Designing an antibody against a BED-type domain-containing protein

The target, a BED-type domain-containing protein from Sulfodiicoccus acidiphilus, has this sequence: MGSGIETMVEKLVVPTVKVACGFKVEDNELIALVGFAMAPTSREVLTKVSFWLFKINGSVLKCGICDRGPLTRKGLFLHLTRVHREEVKALVRDELTRELKKVAHAGKADLL

The starting binder is an antibody Fv with these variable domains: VH: EVQLVQSGAEVKKPGESLKISCKASGYTFTSYSIGWVRQMPGKGLEWMGIILTLFSIIRYSPSFQGQVTISADKSISTAYLQWSSLKASDTAMYYCARGILSGVDYAYWGQGTLVTVSS VL: DIQMTQSPSSLSASVGDRVTITCQASQDINKYLNWYQQKPGKAPKLLIYDASYLHTGVPSRFSGSGSGTDFTLTISSLQPEDIATYYCQQYLQYDLITFGQGTKVEIK

A model of the two together, with the target as the first chain:
Amino acid sequence: MGSGIETMVEKLVVPTVKVACGFKVEDNELIALVGFAMAPTSREVLTKVSFWLFKINGSVLKCGICDRGPLTRKGLFLHLTRVHREEVKALVRDELTRELKKVAHAGKADLL
Amino acid sequence: EVQLVQSGAEVKKPGESLKISCKASGYTFTSYSIGWVRQMPGKGLEWMGIILTLFSIIRYSPSFQGQVTISADKSISTAYLQWSSLKASDTAMYYCARGILSGVDYAYWGQGTLVTVSS
Amino acid sequence: DIQMTQSPSSLSASVGDRVTITCQASQDINKYLNWYQQKPGKAPKLLIYDASYLHTGVPSRFSGSGSGTDFTLTISSLQPEDIATYYCQQYLQYDLITFGQGTKVEIK
Repeated sequence: MGSGIETMVEKLVVPTVKVACGFKVEDNELIALVGFAMAPTSREVLTKVSFWLFKINGSVLKCGICDRGPLTRKGLFLHLTRVHREEVKALVRDELTRELKKVAHAGKADLL
Repeated sequence: EVQLVQSGAEVKKPGESLKISCKASGYTFTSYSIGWVRQMPGKGLEWMGIILTLFSIIRYSPSFQGQVTISADKSISTAYLQWSSLKASDTAMYYCARGILSGVDYAYWGQGTLVTVSS
Repeated sequence: DIQMTQSPSSLSASVGDRVTITCQASQDINKYLNWYQQKPGKAPKLLIYDASYLHTGVPSRFSGSGSGTDFTLTISSLQPEDIATYYCQQYLQYDLITFGQGTKVEIK
């Protein structure tokens, strides 16, 4: 049984992995996916979560979750989407929940 | 009520190993992260690293990479910080703190563990 | 690394004074900055998150502002219980966290 937030989480997995791999996610692509109103919030989620998904040691790219590497950008994309989909979803869900509460004036509620 | 309870003060000699703990209660352990922060006597706060407990994703500050090991045991809701060989310069207060799973807004802190390393 | 510089390193003010503490980042960190209060012998306490959001239970005399590289913590009317050291913390990248060096606040 999905929720409104879970539907959004599913939509943001691939874009988040794209950003982590250094591929561009254009604003119009994001708007088409989540709508104009949600695109800024979604961009924040993609950016913040992506930092957990990769590491760079010198010039060597590795998975940020399991340290597998060296990987190419495309290799990392396939690895994250196939091996770590649930981890990416959990991180996206957590950050999206936080960002949505901020938008709804949840700054008075304890998000933390 | 959210609580982080750390293990007691330690007096150690250089070269000895040490593992200190941070036991979490009052929340779902795997839904939040645990960070570690050092404070040397009379000095400021230094971020050491973080564990995202759901998947044991661990990141270290460059200053602490290779100097300590961060870990967690989900079955007892406990995070750990450990040294294989202590140095006198490791003398400090060590705090654990809880952030959201993907973040570092540390709203809840342990009471601290004082580690003293001297000959 | 992102360096965080606080000013002043210490200050002394009277009860009721407006106190301003600044934090400067070595690069643009958007609004990804938190403020903490630490009283002697105690763990730090979160005051402000994301530059300007007051954490639950924090008195309204505390406020935060700023974005980019320059941030300010303000205590509108200093109280005796506000004697503490105040730290900013950036988190532009979740795995590369840095604290400012601290600002010690005392009562005259």

The site is mostly helical. It includes the target's aromatic F51 and W52, nonpolar A90 and L91, and charged E44, K48, D94, E95, R98 and K102. HC and LC mark the binder's heavy and light chains, each numbered sequentially; residues without either label are the target's. Every structure and binding verdict here comes from computation, with no experiment behind it. Each candidate is made from the template, the best design so far, and compared with it.

What does HC I100T do to a CDR-H3 isoleucine that rests against the target's D94 and R98? Predicted binding is essentially unchanged, and the template stays. The smaller threonine still touches R98 but leaves D94, a contact that appears to matter little in this setting.

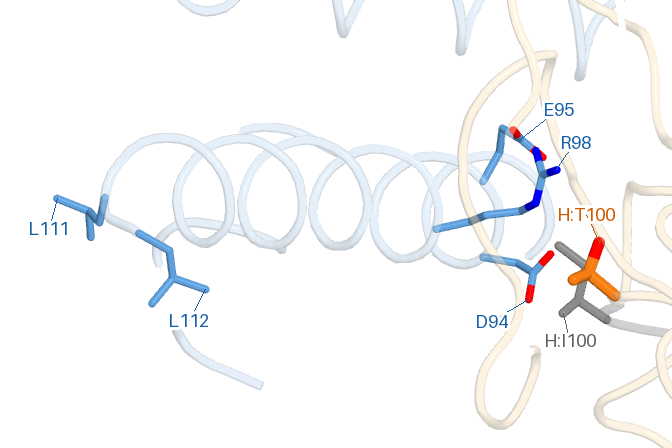
HC I100T near the target's D94, E95 and R98, with the old side chain gray, the new one orange and the target's residues blue. Throughout, dashed lines are the polar contacts of just the one model drawn; the description keeps to bonds found in a majority of the models.

How does HC Y108S fare, where the tyrosine has no stable contact with the target? Predicted binding stays about level, so the substitution is not kept. Serine makes no lasting contact either, suggesting that the ring contributes little in this template.

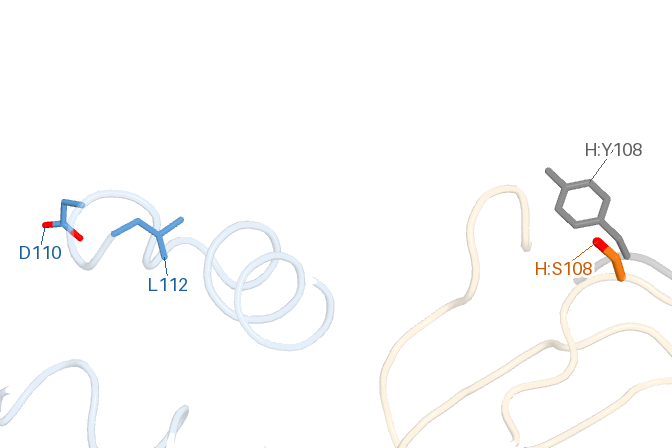
HC Y108S with the target's D110 and L112.

What follows from pairing HC R59I with LC D95Y? The arginine hydrogen-bonds to the target's backbone at F51, W52 and G64 and lies against W52 and K55, while the aspartate has no regular partner. This candidate is expected to be a much weaker binder and is dropped. The binder shifts, with the isoleucine touching only W52 and the tyrosine grazing I56. Isoleucine's side chain cannot donate hydrogen bonds, a likely cause, though the tyrosine may also contribute.

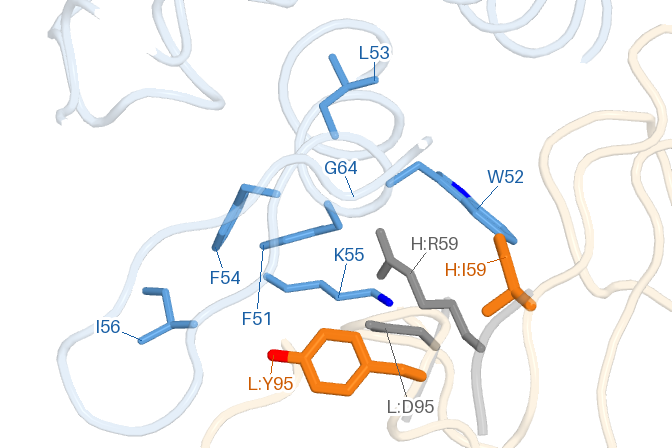
HC R59I and LC D95Y with the target's F51 through I56 and G64.

What happens with HC L101P and LC Y53P? The leucine sits against the target's A90, L91 and D94 and bonds to D94 through its backbone; the tyrosine leans on K102. The pair is predicted to destabilize the complex and is set aside. HC P101 touches R98 instead, LC P53 loses contact, and HC S102 gives up its bonds to W52 and D94. Proline lacks a backbone NH and restricts loop shape, which may explain the disruption in CDR-H3.

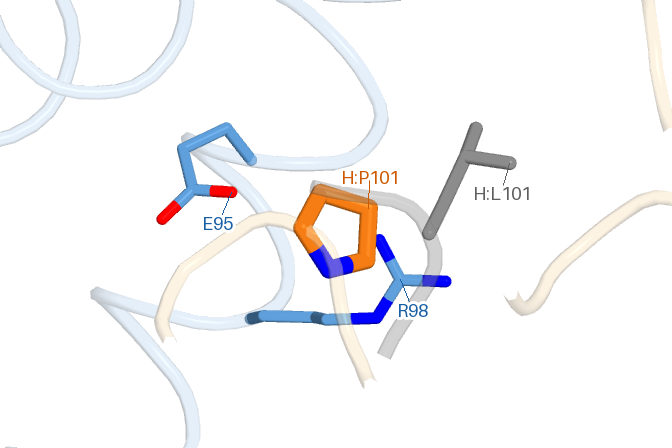
HC L101P near the target's E95 and R98, with the old binder overlaid on the new pose.

And HC L101A with HC D105F, changing the same leucine along with an aspartate that forms a salt bridge to the target's R98? The result is a large predicted loss, so the template stands. Alanine only brushes the helix, phenylalanine settles against L112, and HC S102 again loses its bonds to D94. The new nonpolar contact probably cannot repay the missing leucine packing and charge pair.

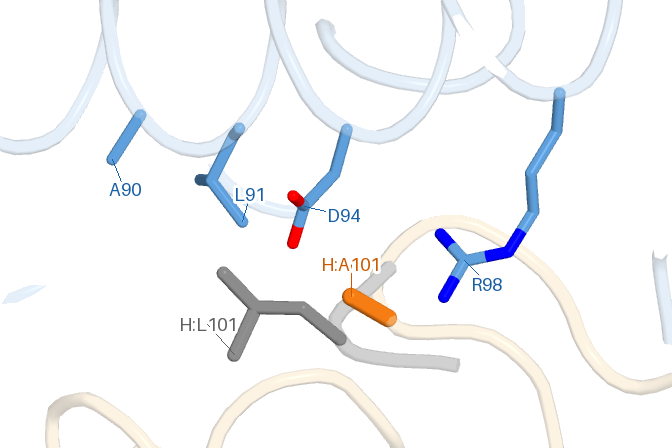
HC L101A with the target's A90, L91, D94 and R98.

What is the effect of LC Y91H, at a CDR-L3 tyrosine that hydrogen-bonds to the target's R98? Predicted binding is improved, and this candidate becomes the template. The new residue bonds to K48 through both backbone and side chain, and HC I57 gains contact with W52, although LC Y32 loses its bond to E44. An uncharged histidine can accept a hydrogen bond from lysine, and this hold on K48 seems to outweigh the bonds given up.

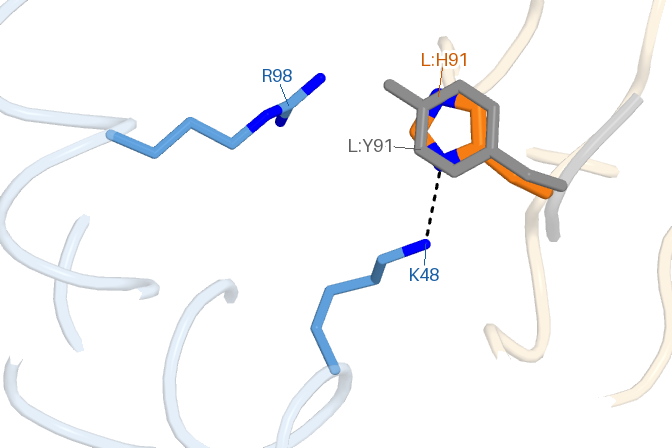
LC Y91H with the target's K48 and R98.

How does HC I100T behave with LC H91 in place, the isoleucine still resting on the target's D94 and R98? This time it is predicted to stabilize the complex, and it is carried forward. Threonine now hydrogen-bonds to D94, and HC S102 gains contact with W52. The earlier threonine made no such bond, so the hydroxyl's value apparently depends on the surrounding interface.

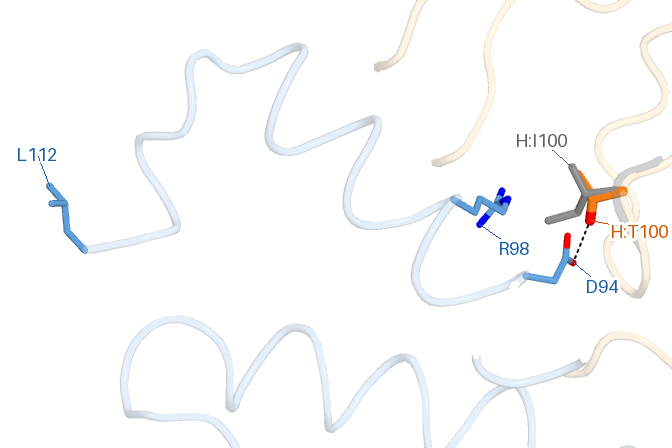
HC I100T with the target's D94, R98 and L112.

What do HC F55K and HC I57K do in CDR-H2? The phenylalanine lies against the target's E87 and L91, and the isoleucine against W52 and I65. Predicted binding is sharply reduced, and neither is kept. Both lysines lack a stable partner, the binder moves, and HC R59 loses its hold on W52 and K55. Charged side chains probably suit this largely nonpolar patch poorly, even with E87 nearby.

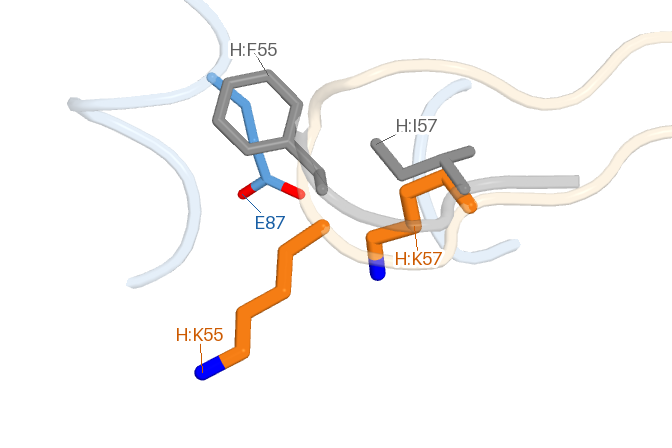
HC F55K and HC I57K with the target's E87, the old binder overlaid on the new pose.

What about HC A107D, at an alanine with no consistent target contact? The prediction is about the same, and the template remains. Aspartate finds no partner either, so its charge presumably stays clear of the interface in this pose.

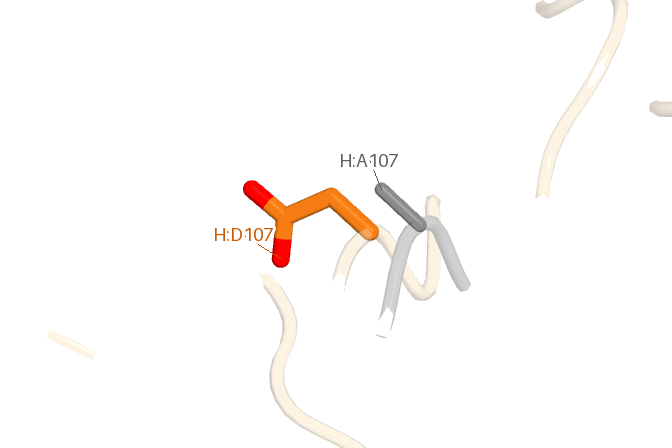
HC A107D, with no target residue near enough to draw.

How does HC I58K turn out, at another residue that does not regularly touch the target? There is no clear predicted gain or loss, and it is not adopted. Lysine merely skims the target's K55, with small contact changes elsewhere. This side chain probably points mostly away from the site.

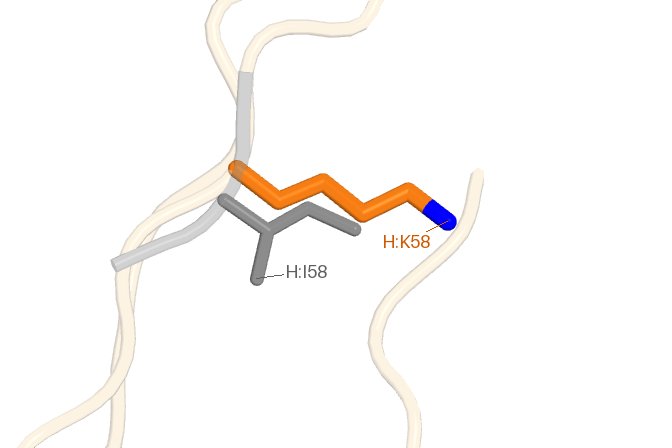
HC I58K, with no target residue in drawing range.

What comes of HC D105N with LC Y94F? The aspartate pairs with the target's R98, while the tyrosine lies against K48, W52 and E95 and hydrogen-bonds to E95. The candidate is expected to be a far weaker binder and is discarded. In a shifted pose, asparagine touches L112, phenylalanine keeps only W52, and HC T100 and HC L101 lose their bonds to D94. The side chains barely change shape, which points to the missing charge, the missing hydroxyl or both.

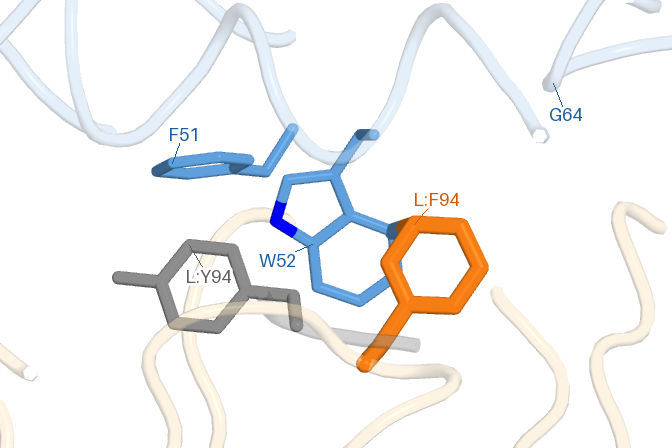
LC Y94F with the target's F51, W52 and G64, the old binder overlaid on the new pose.

What comes of HC G99S with LC Y94Q? The glycine has no lasting target contact, and the tyrosine still meets K48, W52 and E95. The candidate is expected to be a stronger binder, and both substitutions enter the template. Glutamine hydrogen-bonds to K48 and E95 while staying against W52. HC T100 trades its D94 bond for contact with L112, and HC R98 bonds to the L112 backbone. An amide both accepts and donates hydrogen bonds, which suits a place between lysine and glutamate. Serine makes no stable contact but may reshape CDR-H3, so the credit cannot be divided.

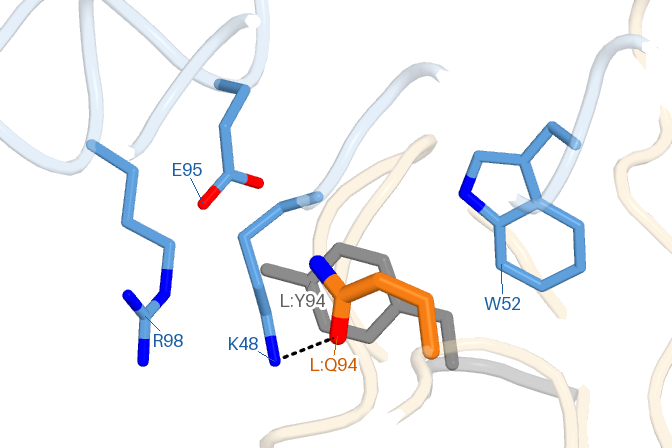
LC Y94Q with the target's K48, W52, E95 and R98.

What does LC Y32K do, where the ring lies against the target's K48? Predicted binding is reduced, and the tyrosine stays. Lysine keeps the K48 contact and forms a salt bridge with E44, but LC K31 loses its own bridge to E44 and LC L92 its backbone bond to K48. The new charge seems only to displace an existing partner while sitting beside another lysine.

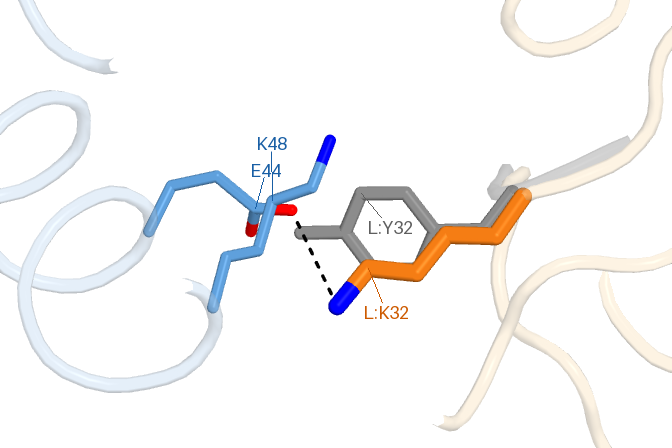
LC Y32K with the target's E44 and K48.

How do HC R59I and LC Q93M fare together? The arginine now bonds to the target's backbone at W52, F54 and G64, and the glutamine touches F51. They are predicted to destabilize the complex severely, leaving the template as it is. Isoleucine retains only W52, methionine loses contact, and LC L92 and LC Q94 lose bonds to K48. Both candidates with HC R59I show large predicted losses, which implicates the arginine's backbone bonds, although neither tests it alone.

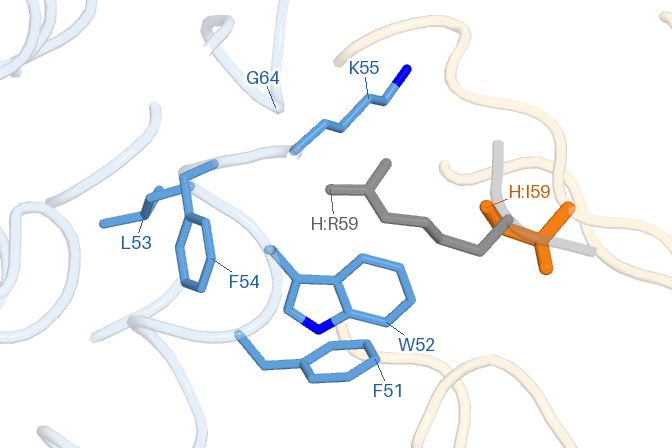
HC R59I with the target's F51 through K55 and G64.

What happens with HC Y32F and LC Y53S? The HC tyrosine just brushes the target's L112, and the LC tyrosine rests on K102. A large predicted loss follows, and the pair is dropped. Phenylalanine brushes L112 as before, but serine loses K102, and LC D50 loses its salt bridge to R98. The LC ring may support this charged patch, consistent with the earlier proline candidate, though both came with another substitution.

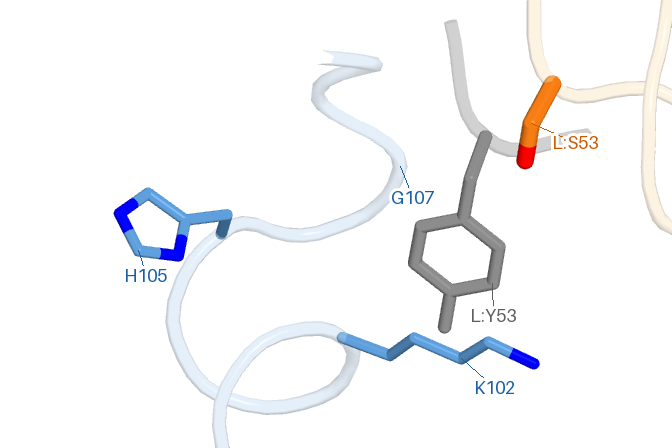
LC Y53S with the target's K102, H105 and G107.

What is the effect of HC I50M, at an isoleucine that sits against the target's W52? The candidate is expected to be a weaker binder, so isoleucine remains. Methionine still touches W52, but LC D95 loses contact with that ring and LC Q94 loses its bond to K48. The longer, more flexible side chain may disturb the fit of CDR-L3.

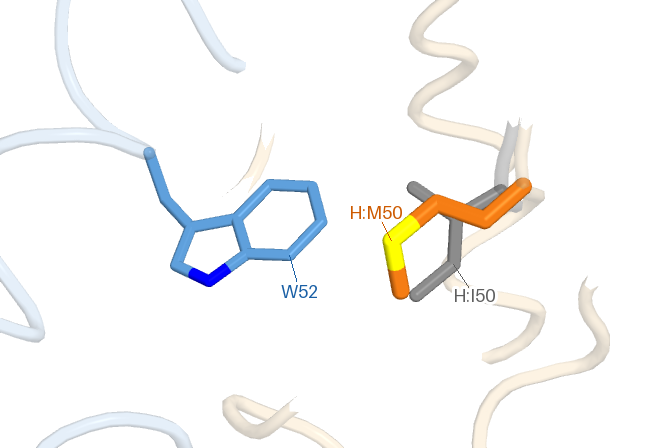
HC I50M with the target's W52.

What do HC T100I and LC Q94K do together? The threonine touches the target's L112, and the glutamine bonds to K48 and E95 beside W52. Predicted binding is greatly reduced, and neither is retained. Isoleucine meets R98 and L112, while lysine lies on F51 and W52 without pairing with E95. LC H91 also loses its bonds to K48. Repulsion between the new lysine and K48 is a plausible cause, though the isoleucine may share the blame.

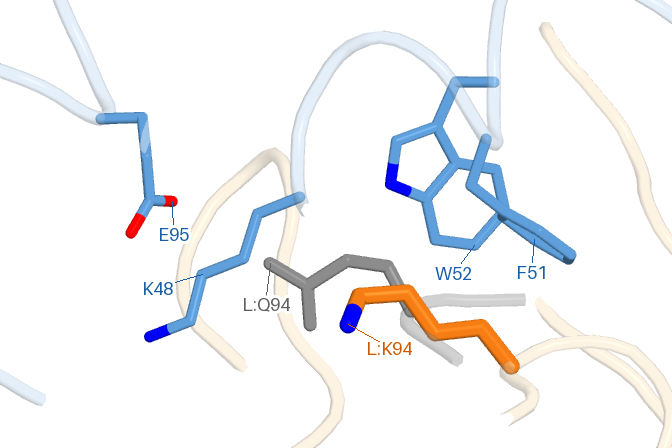
LC Q94K with the target's K48, F51, W52 and E95.

How does LC D50K fare, replacing an aspartate that forms salt bridges with the target's R98 and K102 but lies near E99? It brings a large predicted loss, and the template is kept. Lysine pairs with E44 and E99 instead, while LC K31 loses its bridge to E44 and LC Q94 its original bond to K48. Despite the acidic residues nearby, this position appears better served by a negative charge facing R98 and K102.

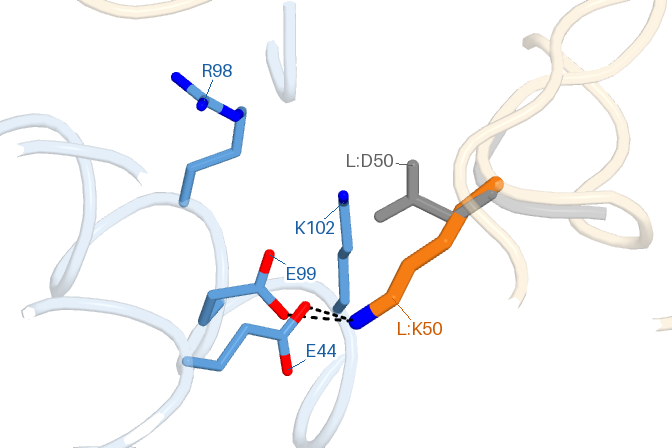
LC D50K with the target's E44, R98, E99 and K102.

The best design overall carries HC G99S, HC I100T, LC Y91H and LC Y94Q. It is expected to be a much stronger binder than the starting antibody, and its interface is modelled with confidence. Its sequence is: VH: EVQLVQSGAEVKKPGESLKISCKASGYTFTSYSIGWVRQMPGKGLEWMGIILTLFSIIRYSPSFQGQVTISADKSISTAYLQWSSLKASDTAMYYCARSTLSGVDYAYWGQGTLVTVSS VL: DIQMTQSPSSLSASVGDRVTITCQASQDINKYLNWYQQKPGKAPKLLIYDASYLHTGVPSRFSGSGSGTDFTLTISSLQPEDIATYYCQQHLQQDLITFGQGTKVEIK

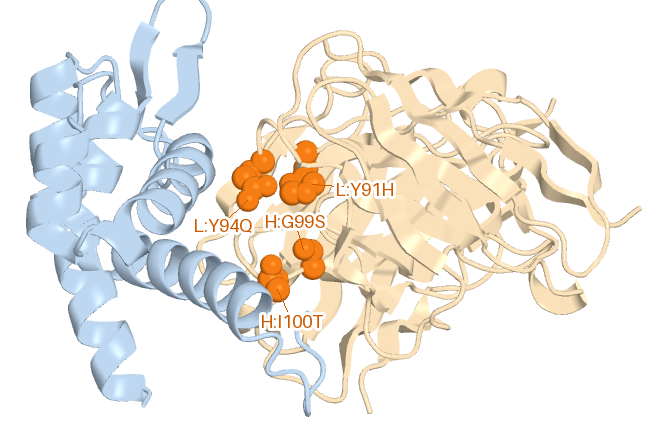
The whole final complex, with the target pale blue, the binder pale orange and the side chains that differ from the start as orange spheres.

Against this target, the predictions favor nonpolar packing combined with well-placed polar groups. Around W52, I65 and L91, that means isoleucine at HC 50 and HC 57, phenylalanine at HC 55 and leucine at HC 101. HC R59 bonds to the target's backbone, and HC S102 to D94 and E95. Aspartate at HC 105 and LC 50 meets R98, with the latter also pairing with K102 beside the ring of LC Y53. K48 is best served by neutral hydrogen-bonding side chains, histidine at LC 91 and glutamine at LC 94, with tyrosine alongside at LC 32. Threonine at HC 100 helps in the presence of LC H91.

The predictions argue against lysine on the nonpolar patch or beside the target's K48, R98 and K102, and against a new salt bridge that displaces an existing one. They also disfavor methionine at HC 50 and, on the evidence of paired substitutions, proline or alanine at HC 101 and removal of HC R59, HC D105 or LC Y53. HC 58, HC 107 and HC 108 tolerate the substitutions tried, but the last two touch L112 and D110 in the final model, so that freedom may not carry over.